# Mutating a nanobody against a Streptomyces nucleotidyltransferase domain-containing protein

Target sequence: MMDMRSLITLLRETASSEFLDSFWVVYLFGSARGGLRADSDVDLILVYGCGREEMARRFRLNACRRAWDAYGVQLDITLLNKEEEEDVGFVARERAVLILGSSESLTR

Starting nanobody, numbered sequentially along the chain: EVQLVESGGRLVRTGGSLRLSCAASGLNFSVHEMSWFRQAPGKEREVVADIFASGRLTWHADFVKGRFTISRDNAKNTVYLQMNSLKPEDTAVYYCARQGGAGPGGAHHWGQGTQVTVSS

A model of the two together, with the target as the first chain:
């Protein structure tokens, strides 16, 4: 069964290969905030830099395939660029939890 | 609970036009990339068109060659597929989908489908 460390490692490896030095951030929401379950989807939000739509789609494809192949887990990844998220406020609305991001997205 | 309900499929003659609608509920529609897929008898489902959350970016498969246009109305939680210059090869069940995963089929939630039949 996939645990949170395994999920973060998988996502980091996938994002590093797709985005290189571009902005990206991953949030977790939904039932997985209370613990990962083998028979349930893991709900994620990727917020990425404008103009990176194809990279975002490849990230989703590769992350979902890896999670399924390695753990039999389905990921449900909502893709929003920075402008779309700023407009909608989905992260706040869902009370999503930041779990990973590029170096430039994680400033104190 | 997410529900996607397609409508508008029917029998049309070659060269005709048809508009499909997909009403979405149980989700925050405006944040989701939406897609139309189709499945002809004996074939695998194939993506026809995608539309990003804002509606400003779209993608269409080559086999629809500018004949089909995906659009959305976020105020009505509805995605559309305008189909023009229909051919017998377009005969299929058309499915609305919310893109969220890339497991088997690549889409996470599916509608029940609506049948489009194009006669000679």
């Amino acid at each position: 069964m996939m645990d949170m460390r395994s999920l973060i490692t998988l996502l980091r490896e996938t994002a590093s290969s797709e985005f290189l030095d571009s902005f990206w951030v991953v949030y977790l929401f939904g039932s997985a905030r209370g613990g990962l379950r083998a028979d349930s989807d893991v709900d994620l939000i990727l917020v990425y830099g404008c103009g990176r739509e194809e990279m975002a789609r490849r990230f989703r494809l590769n992350a979902c395939r890896r999670a399924w192949d390695a753990y039999g887990v389905q990921l449900d990844i909502t893709l929003l660029n920075k402008e779309e998220e700023e407009d909608v406020g989905f992260v706040a609305r869902e009370r999503a939890v930041l779990i990973l991001g590029s170096s430039e997205s994680l400033t104190r | 609970e997410v529900q996607l309900v397609e409508s508008g499929g029917r029998l049309v003659r070659t060269g005709g036009s048809l508009r499909l609608s997909c009403a979405a509920s149980g989700l925050n529609f405006s944040v989701h990339e939406m897609s139309w897929f189709r499945q002809a008898p004996g074939k695998e489902r194939e993506v026809v068109a995608d539309i990003f959350a804002s509606g400003r970016l779209t993608w269409h498969a080559d086999f629809v060659k500018g004949r089909f246009t995906i659009s959305r109305d976020n105020a009505k939680n509805t995605v559309y597929l305008q189909m023009n210059s229909l051919k017998p090869e377009d005969t299929a069940v058309y499915y609305c989908a919310r893109q969220g995963g890339a497991g088997p089929g690549g889409a996470h939630h599916w509608g029940q489908g609506t049948q489009v039949t194009v006669s000679s």

All structures here, and all verdicts on binding, are computed rather than measured.

## Round 1: H108→M

How does H108→M, in the binder's CDR3, affect affinity for the target?

Result: Predicted affinity increases greatly, and this variant becomes the incumbent. H108 hydrogen-bonds to target D41 and rests against Q74 and D76. Methionine keeps only the packing, which suggests that the hydrogen bond is worth little. Elsewhere, binder N28 switches its hydrogen bond from target R93 to E94.

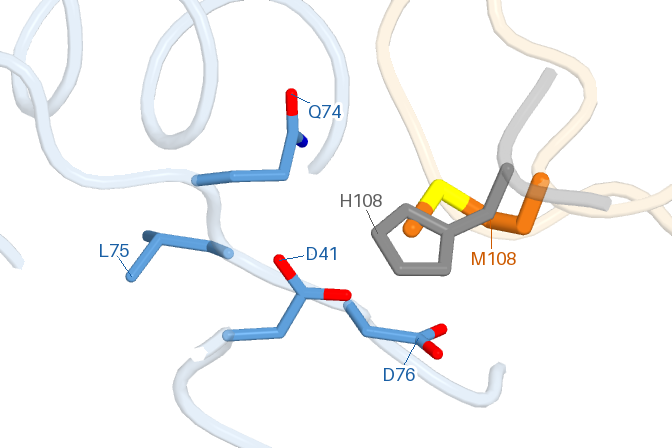
H108→M, with the old side chain gray, the new one orange, and target D41, Q74, L75 and D76 blue. Each close-up shows one of several predicted models, with close polar atoms joined by dashes; some don't hold up in repeat predictions, and the text doesn't count them.

## Round 2: G101→W

What would you expect G101→W, in CDR3, to do to binding strength?

Result: It is predicted to weaken it. Glycine only grazes the target, whereas tryptophan reaches its helical residues L61, C64, R65 and W68. However, binder G100 loses its backbone hydrogen bond to target I77 and binder M108 loses its packing, so the bulk probably displaces the loop.

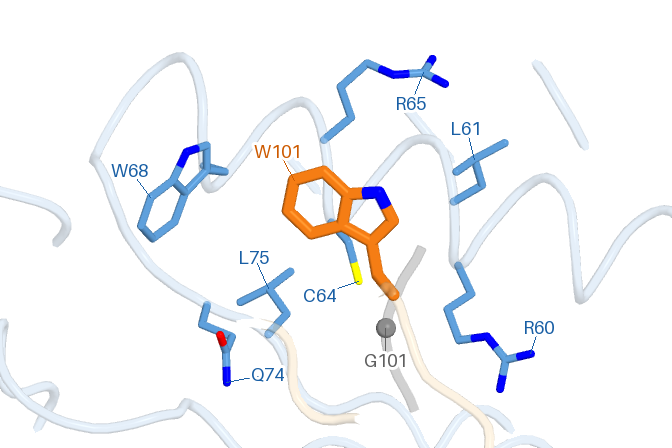
G101→W with target L61, C64, R65 and W68.

## Round 3: G103→W

Does G103→W, in CDR3, improve complementarity at the interface?

Result: No, modelled binding is about the same, and the incumbent stays. Glycine merely brushes target L61, while tryptophan lies against L61, C64, R65 and W68. There seems to be room for a ring here, but the added contact brings no clear benefit.

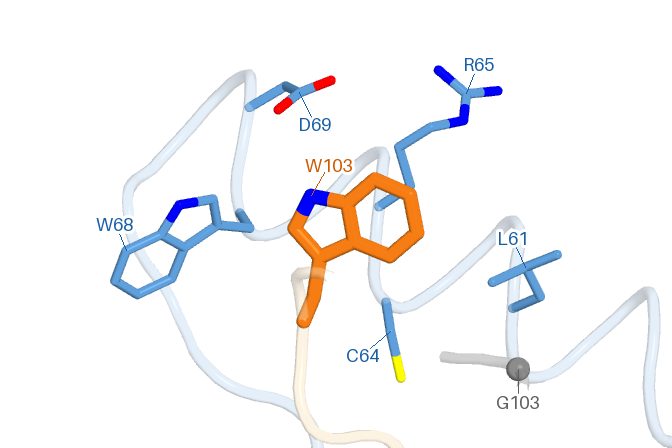
G103→W with target L61, C64, R65 and W68, the old binder overlaid on the new pose.

## Round 4: A53→Y

Does A53→Y, in CDR2, cost anything in binding?

Result: Yes, predicted binding falls sharply. Alanine makes only glancing contact with target L80 and E84, and the tyrosine variant cannot be reliably placed on the target. The ring may be too large for the space.

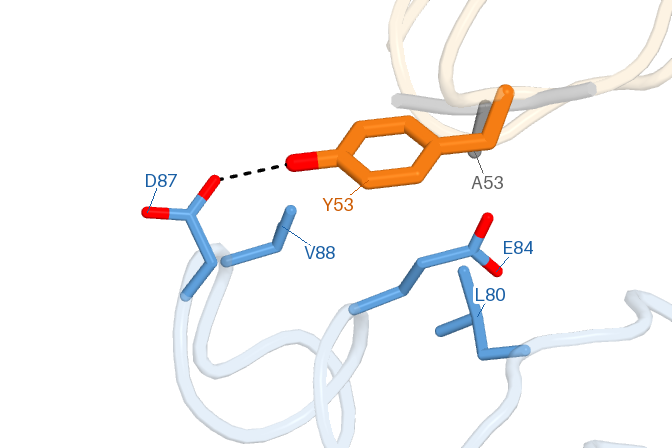
A53→Y with target L80, E84, D87 and V88.

## Round 5: E33→A

Should E33→A, in CDR1, be avoided?

Result: Yes, computed binding drops steeply. E33 forms salt bridges with target R57 and R60, which alanine cannot do, and no dependable complex emerges. Pairing these arginines with a negative charge appears to anchor the binder.

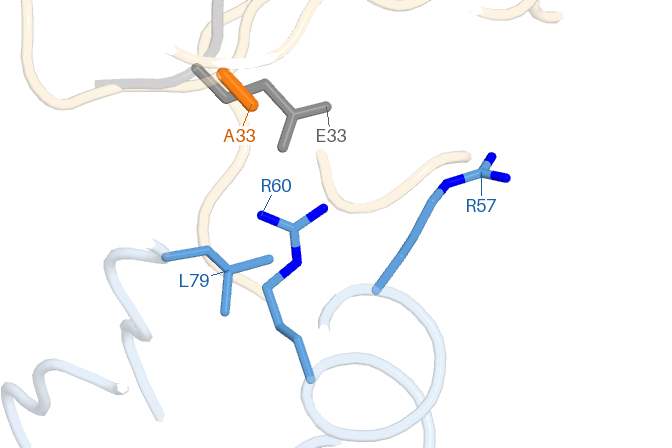
E33→A with target R57, R60 and L79.

## Round 6: G101→I

Is the CDR3 variant G101→I a downgrade from the incumbent?

Result: Yes, a large predicted downgrade. Glycine lightly touches target R60, C64, Q74 and L75, and with isoleucine the binding mode becomes uncertain. A branched side chain probably crowds this spot between the target's helix and strand.

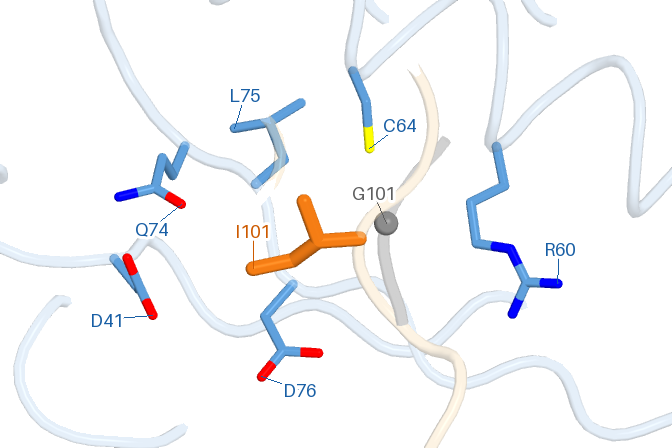
G101→I with target R60, C64, Q74 and L75.

## Round 7: G100→R

What effect does G100→R, in CDR3, have on affinity?

Result: Predicted affinity decreases greatly. G100 hydrogen-bonds backbone to backbone with target I77, while the arginine variant has no convincing fit. Such a close approach may leave no room for a side chain, and nearby target R60 could repel the charge.

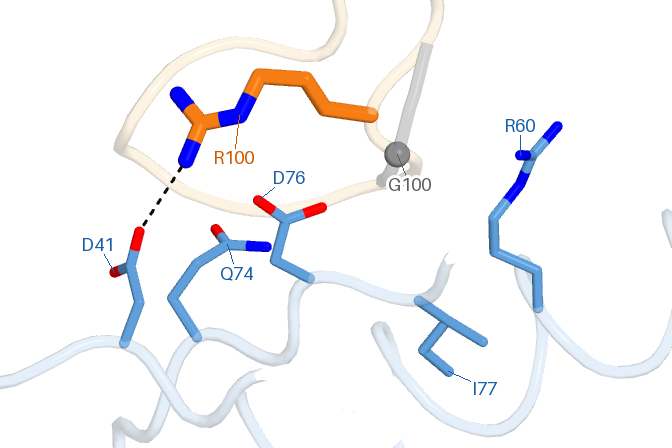
G100→R with target R60, D76 and I77.

## Round 8: S54→E

What, if anything, should S54→E in CDR2 do to binding strength?

Result: It is expected to weaken it severely. Serine sits against target E84 and hydrogen-bonds to it through both backbone and side chain. Glutamate yields no trustworthy complex, plausibly because the target's acidic E84, E85 and D87 repel it.

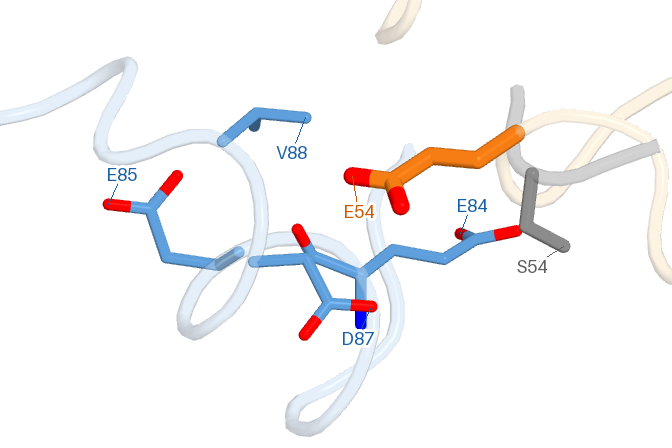
S54→E with target E84, E85 and D87, the variant overlaid on the earlier design's pose.

## Round 9: N28→T

Does N28→T, in CDR1, improve the fit to the target?

Result: Yes, modelled binding improves, and the mutation joins the incumbent. Both residues lean on target F90, but threonine gives up asparagine's hydrogen bond to target E94. Its methyl group may suit the aromatic surface better than a polar amide does.

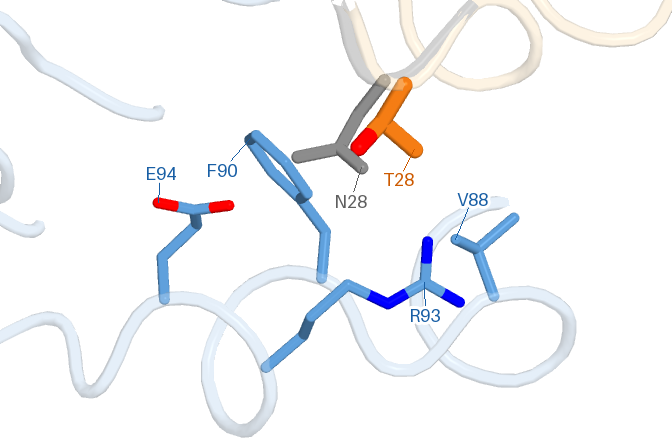
N28→T with target F90, R93 and E94.

## Round 10: V31→L

Is there a binding cost to V31→L, in CDR1?

Result: Yes, a heavy loss is predicted. Valine nestles among target T78, L80, V88 and F90, whereas the leucine variant finds no well-defined position. This mostly hydrophobic pocket seems too tight for an extra carbon.

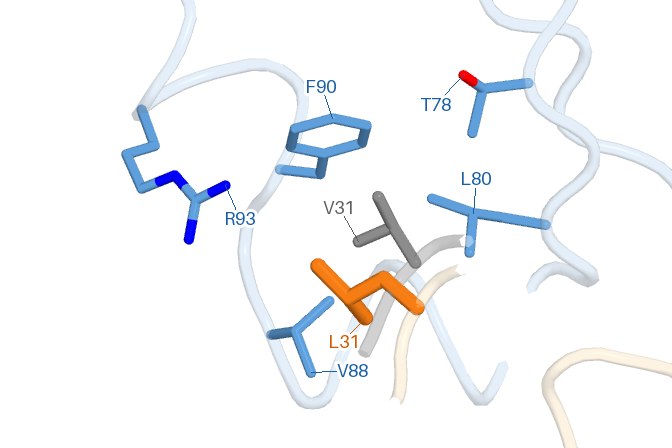
V31→L with target T78, L80, V88 and F90.

## Round 11: H32→F

Is H32→F, in CDR1, a mutation to avoid?

Result: Yes, predicted binding drops sharply. Histidine scarcely meets target T78, and phenylalanine makes fuller contact with it. The contacts do not explain the loss.

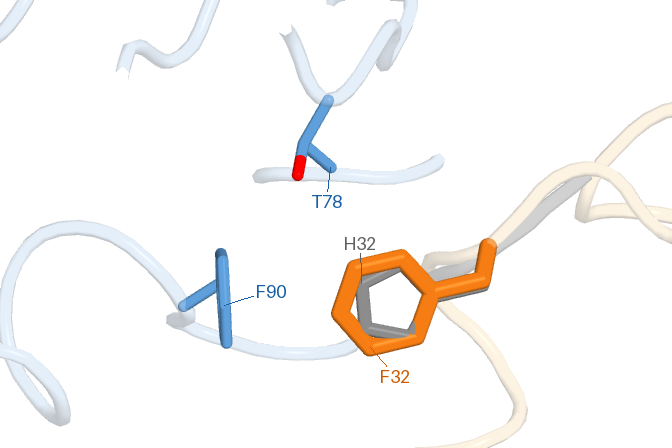
H32→F with target T78 and F90.

## Round 12: D50→W

Should D50→W, in CDR2, be considered a downgrade?

Result: No, it is a predicted upgrade and becomes the incumbent. Aspartate's salt bridge to target R57 gives way to tryptophan packing against the same residue. Aromatic rings pair well with arginine, and binder E33 may already supply enough countercharge.

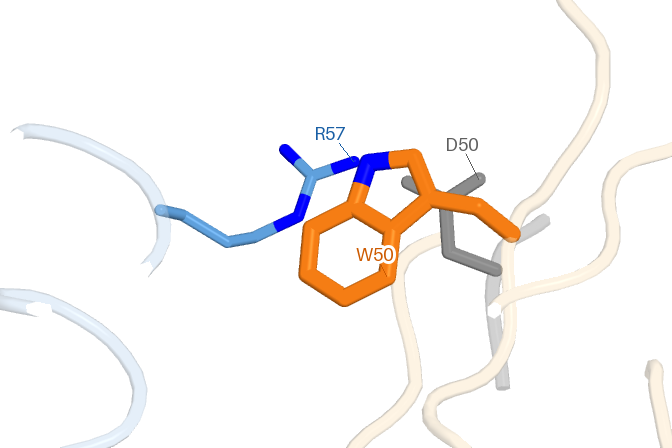
D50→W with target R57.

## Round 13: G101→W

With T28 and W50 now in the binder, how does G101→W affect affinity?

Result: Computed affinity decreases greatly. In this incumbent, the G101 backbone hydrogen-bonds to target R60. Tryptophan trades that for contact with target L61, C64 and R65, and the bond between binder G100 and target I77 again disappears. The loop still seems unable to accommodate the bulk.

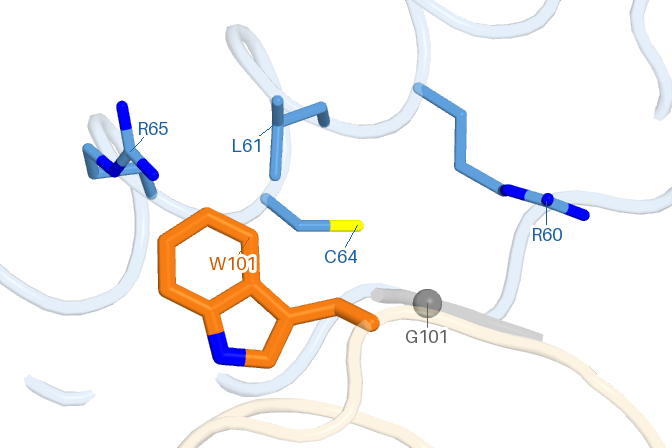
G101→W with target R60, L61, C64 and R65.

## Round 14: T28→G

What would you expect T28→G, in CDR1, to do to binding?

Result: Much weaker binding is predicted. Glycine loses threonine's contact with target F90 and only skims R93, suggesting that a side chain is needed here. CDR3 contacts change too: binder M108 leaves target Q74 and D76, while binder P104 and A107 meet target W68 and D76, respectively.

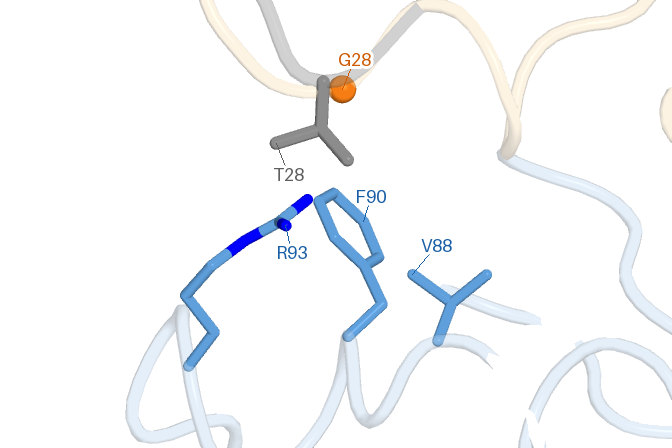
T28→G with target V88, F90 and R93.

## Round 15: G101→F

Does G101→F, in CDR3, make the interface more complementary?

Result: No, modelled binding worsens greatly. Phenylalanine reaches target L61 and C64, but glycine's backbone bond to target R60 goes, as does binder M108's contact with target Q74. Like tryptophan and isoleucine, it probably distorts a closely fitted loop.

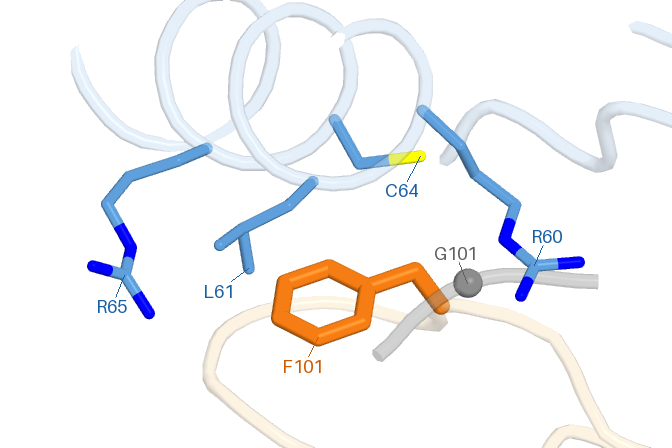
G101→F with target R60, L61 and C64.

## Round 16: S54→Y

Does S54→Y, in CDR2, cost any binding?

Result: No, predicted binding holds, though the incumbent keeps serine. Tyrosine loses the hydrogen bonds to target E84 but still rests against it and bonds to target D87. Binder R56 also gains a salt bridge with target E84, so the changes may cancel out.

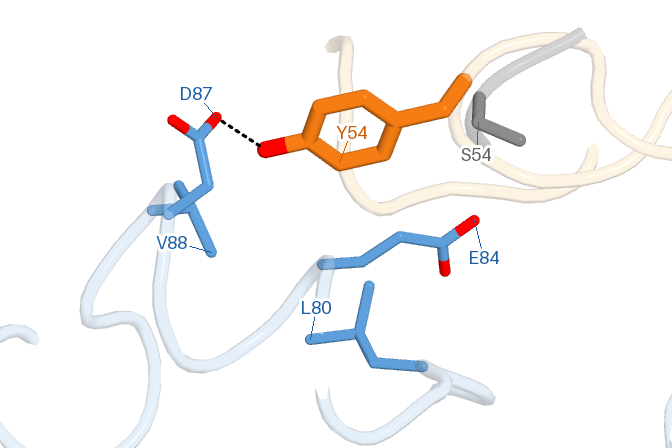
S54→Y with target L80, E84, D87 and V88.

## Round 17: V31→I

Should V31→I, in CDR1, be avoided?

Result: Yes, computed binding drops steeply. Isoleucine touches the same target residues as valine (T78, L80, V88 and F90), so contacts alone give no explanation. Together with the leucine variant, this suggests a strict size limit.

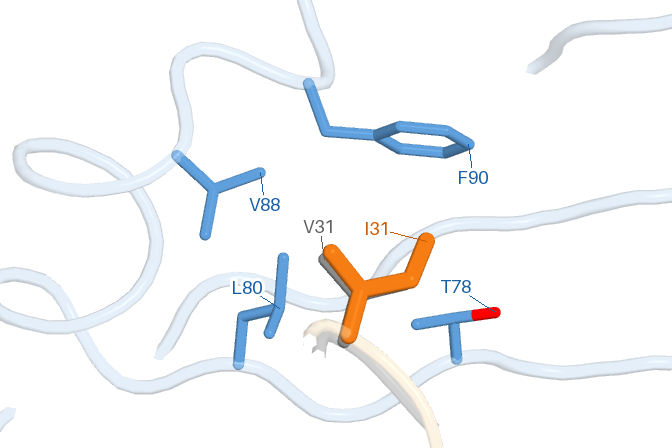
V31→I with target T78, L80, V88 and F90.

## Round 18: L57→P

Is L57→P, in CDR2, a step down from the incumbent?

Result: No, it is a predicted step up and is carried forward. Leucine and proline both lie against target E53, so the contacts leave the gain unexplained. Proline may stiffen the loop in a useful shape.

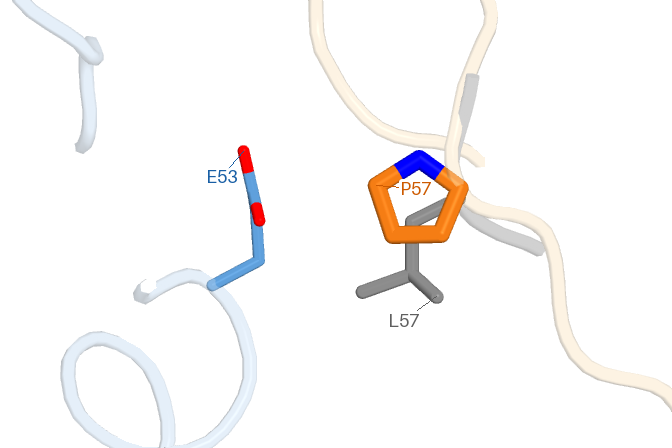
L57→P with target E53.

## Round 19: G105→Y

What is the effect of G105→Y, in CDR3, on affinity?

Result: No discernible effect is predicted, and the incumbent stays. Glycine's backbone bond to target L75 is replaced by tyrosine packing against target C64, R65 and W68. Binder Q99 and G101 gain contacts with target R60, and binder G106 with target Q74, perhaps offsetting the lost bond.

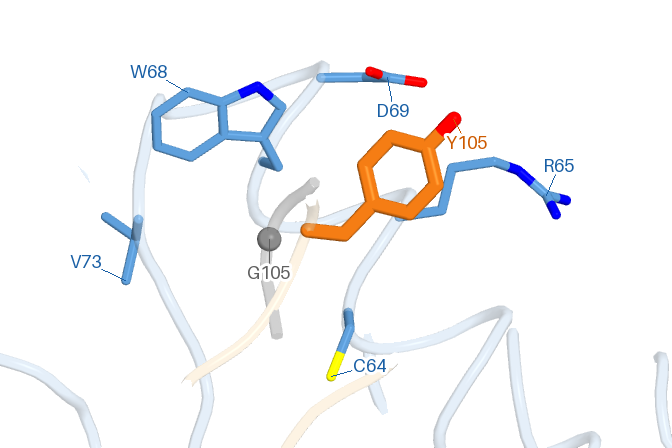
G105→Y with target C64, R65 and W68.

## The final design: N28→T, D50→W, L57→P and H108→M

The best design carries these four mutations and is predicted to bind far better than the start, with a confidently modelled interface.

Final sequence: EVQLVESGGRLVRTGGSLRLSCAASGLTFSVHEMSWFRQAPGKEREVVAWIFASGRPTWHADFVKGRFTISRDNAKNTVYLQMNSLKPEDTAVYYCARQGGAGPGGAMHWGQGTQVTVSS

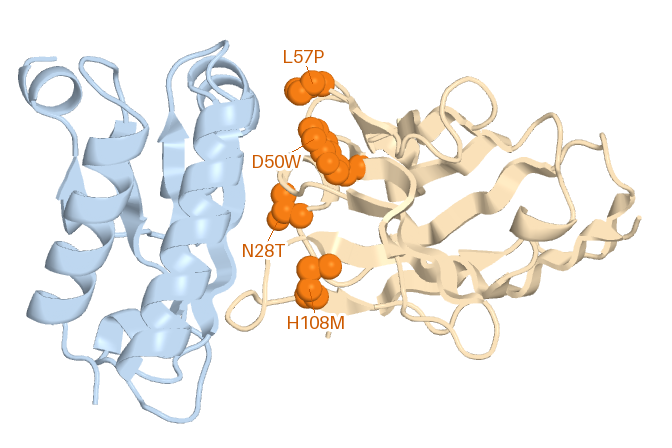
The final complex, with the target pale blue, the binder pale orange and the mutated side chains as orange spheres.

## What this target wants from a binder

In CDR1, the predictions favor valine at 31 in the pocket of target T78, L80, V88 and F90, threonine at 28 against target F90, and glutamate at 33 to pair with target R57 and R60.

In CDR2, they favor aromatic W50 and F52 against target R57, proline at 57 beside target E53, and an uncharged hydrogen-bond donor, serine or tyrosine, at 54 near target E84.

In CDR3, they favor a slim loop whose backbone bonds to target L75 and I77, with glycines at 100 and 101 and binder R98 paired with target D76. Methionine is preferred to histidine at 108, although in the final model it is binder A107 that covers target Q74 and D76.

The predictions argue against enlarging binder positions 31, 53, 100 or 101, removing the charge at 33, or placing glycine at 28, phenylalanine at 32 or glutamate at 54. Aromatic rings at 103 or 105 are tolerated, but their extra contact brings no predicted gain.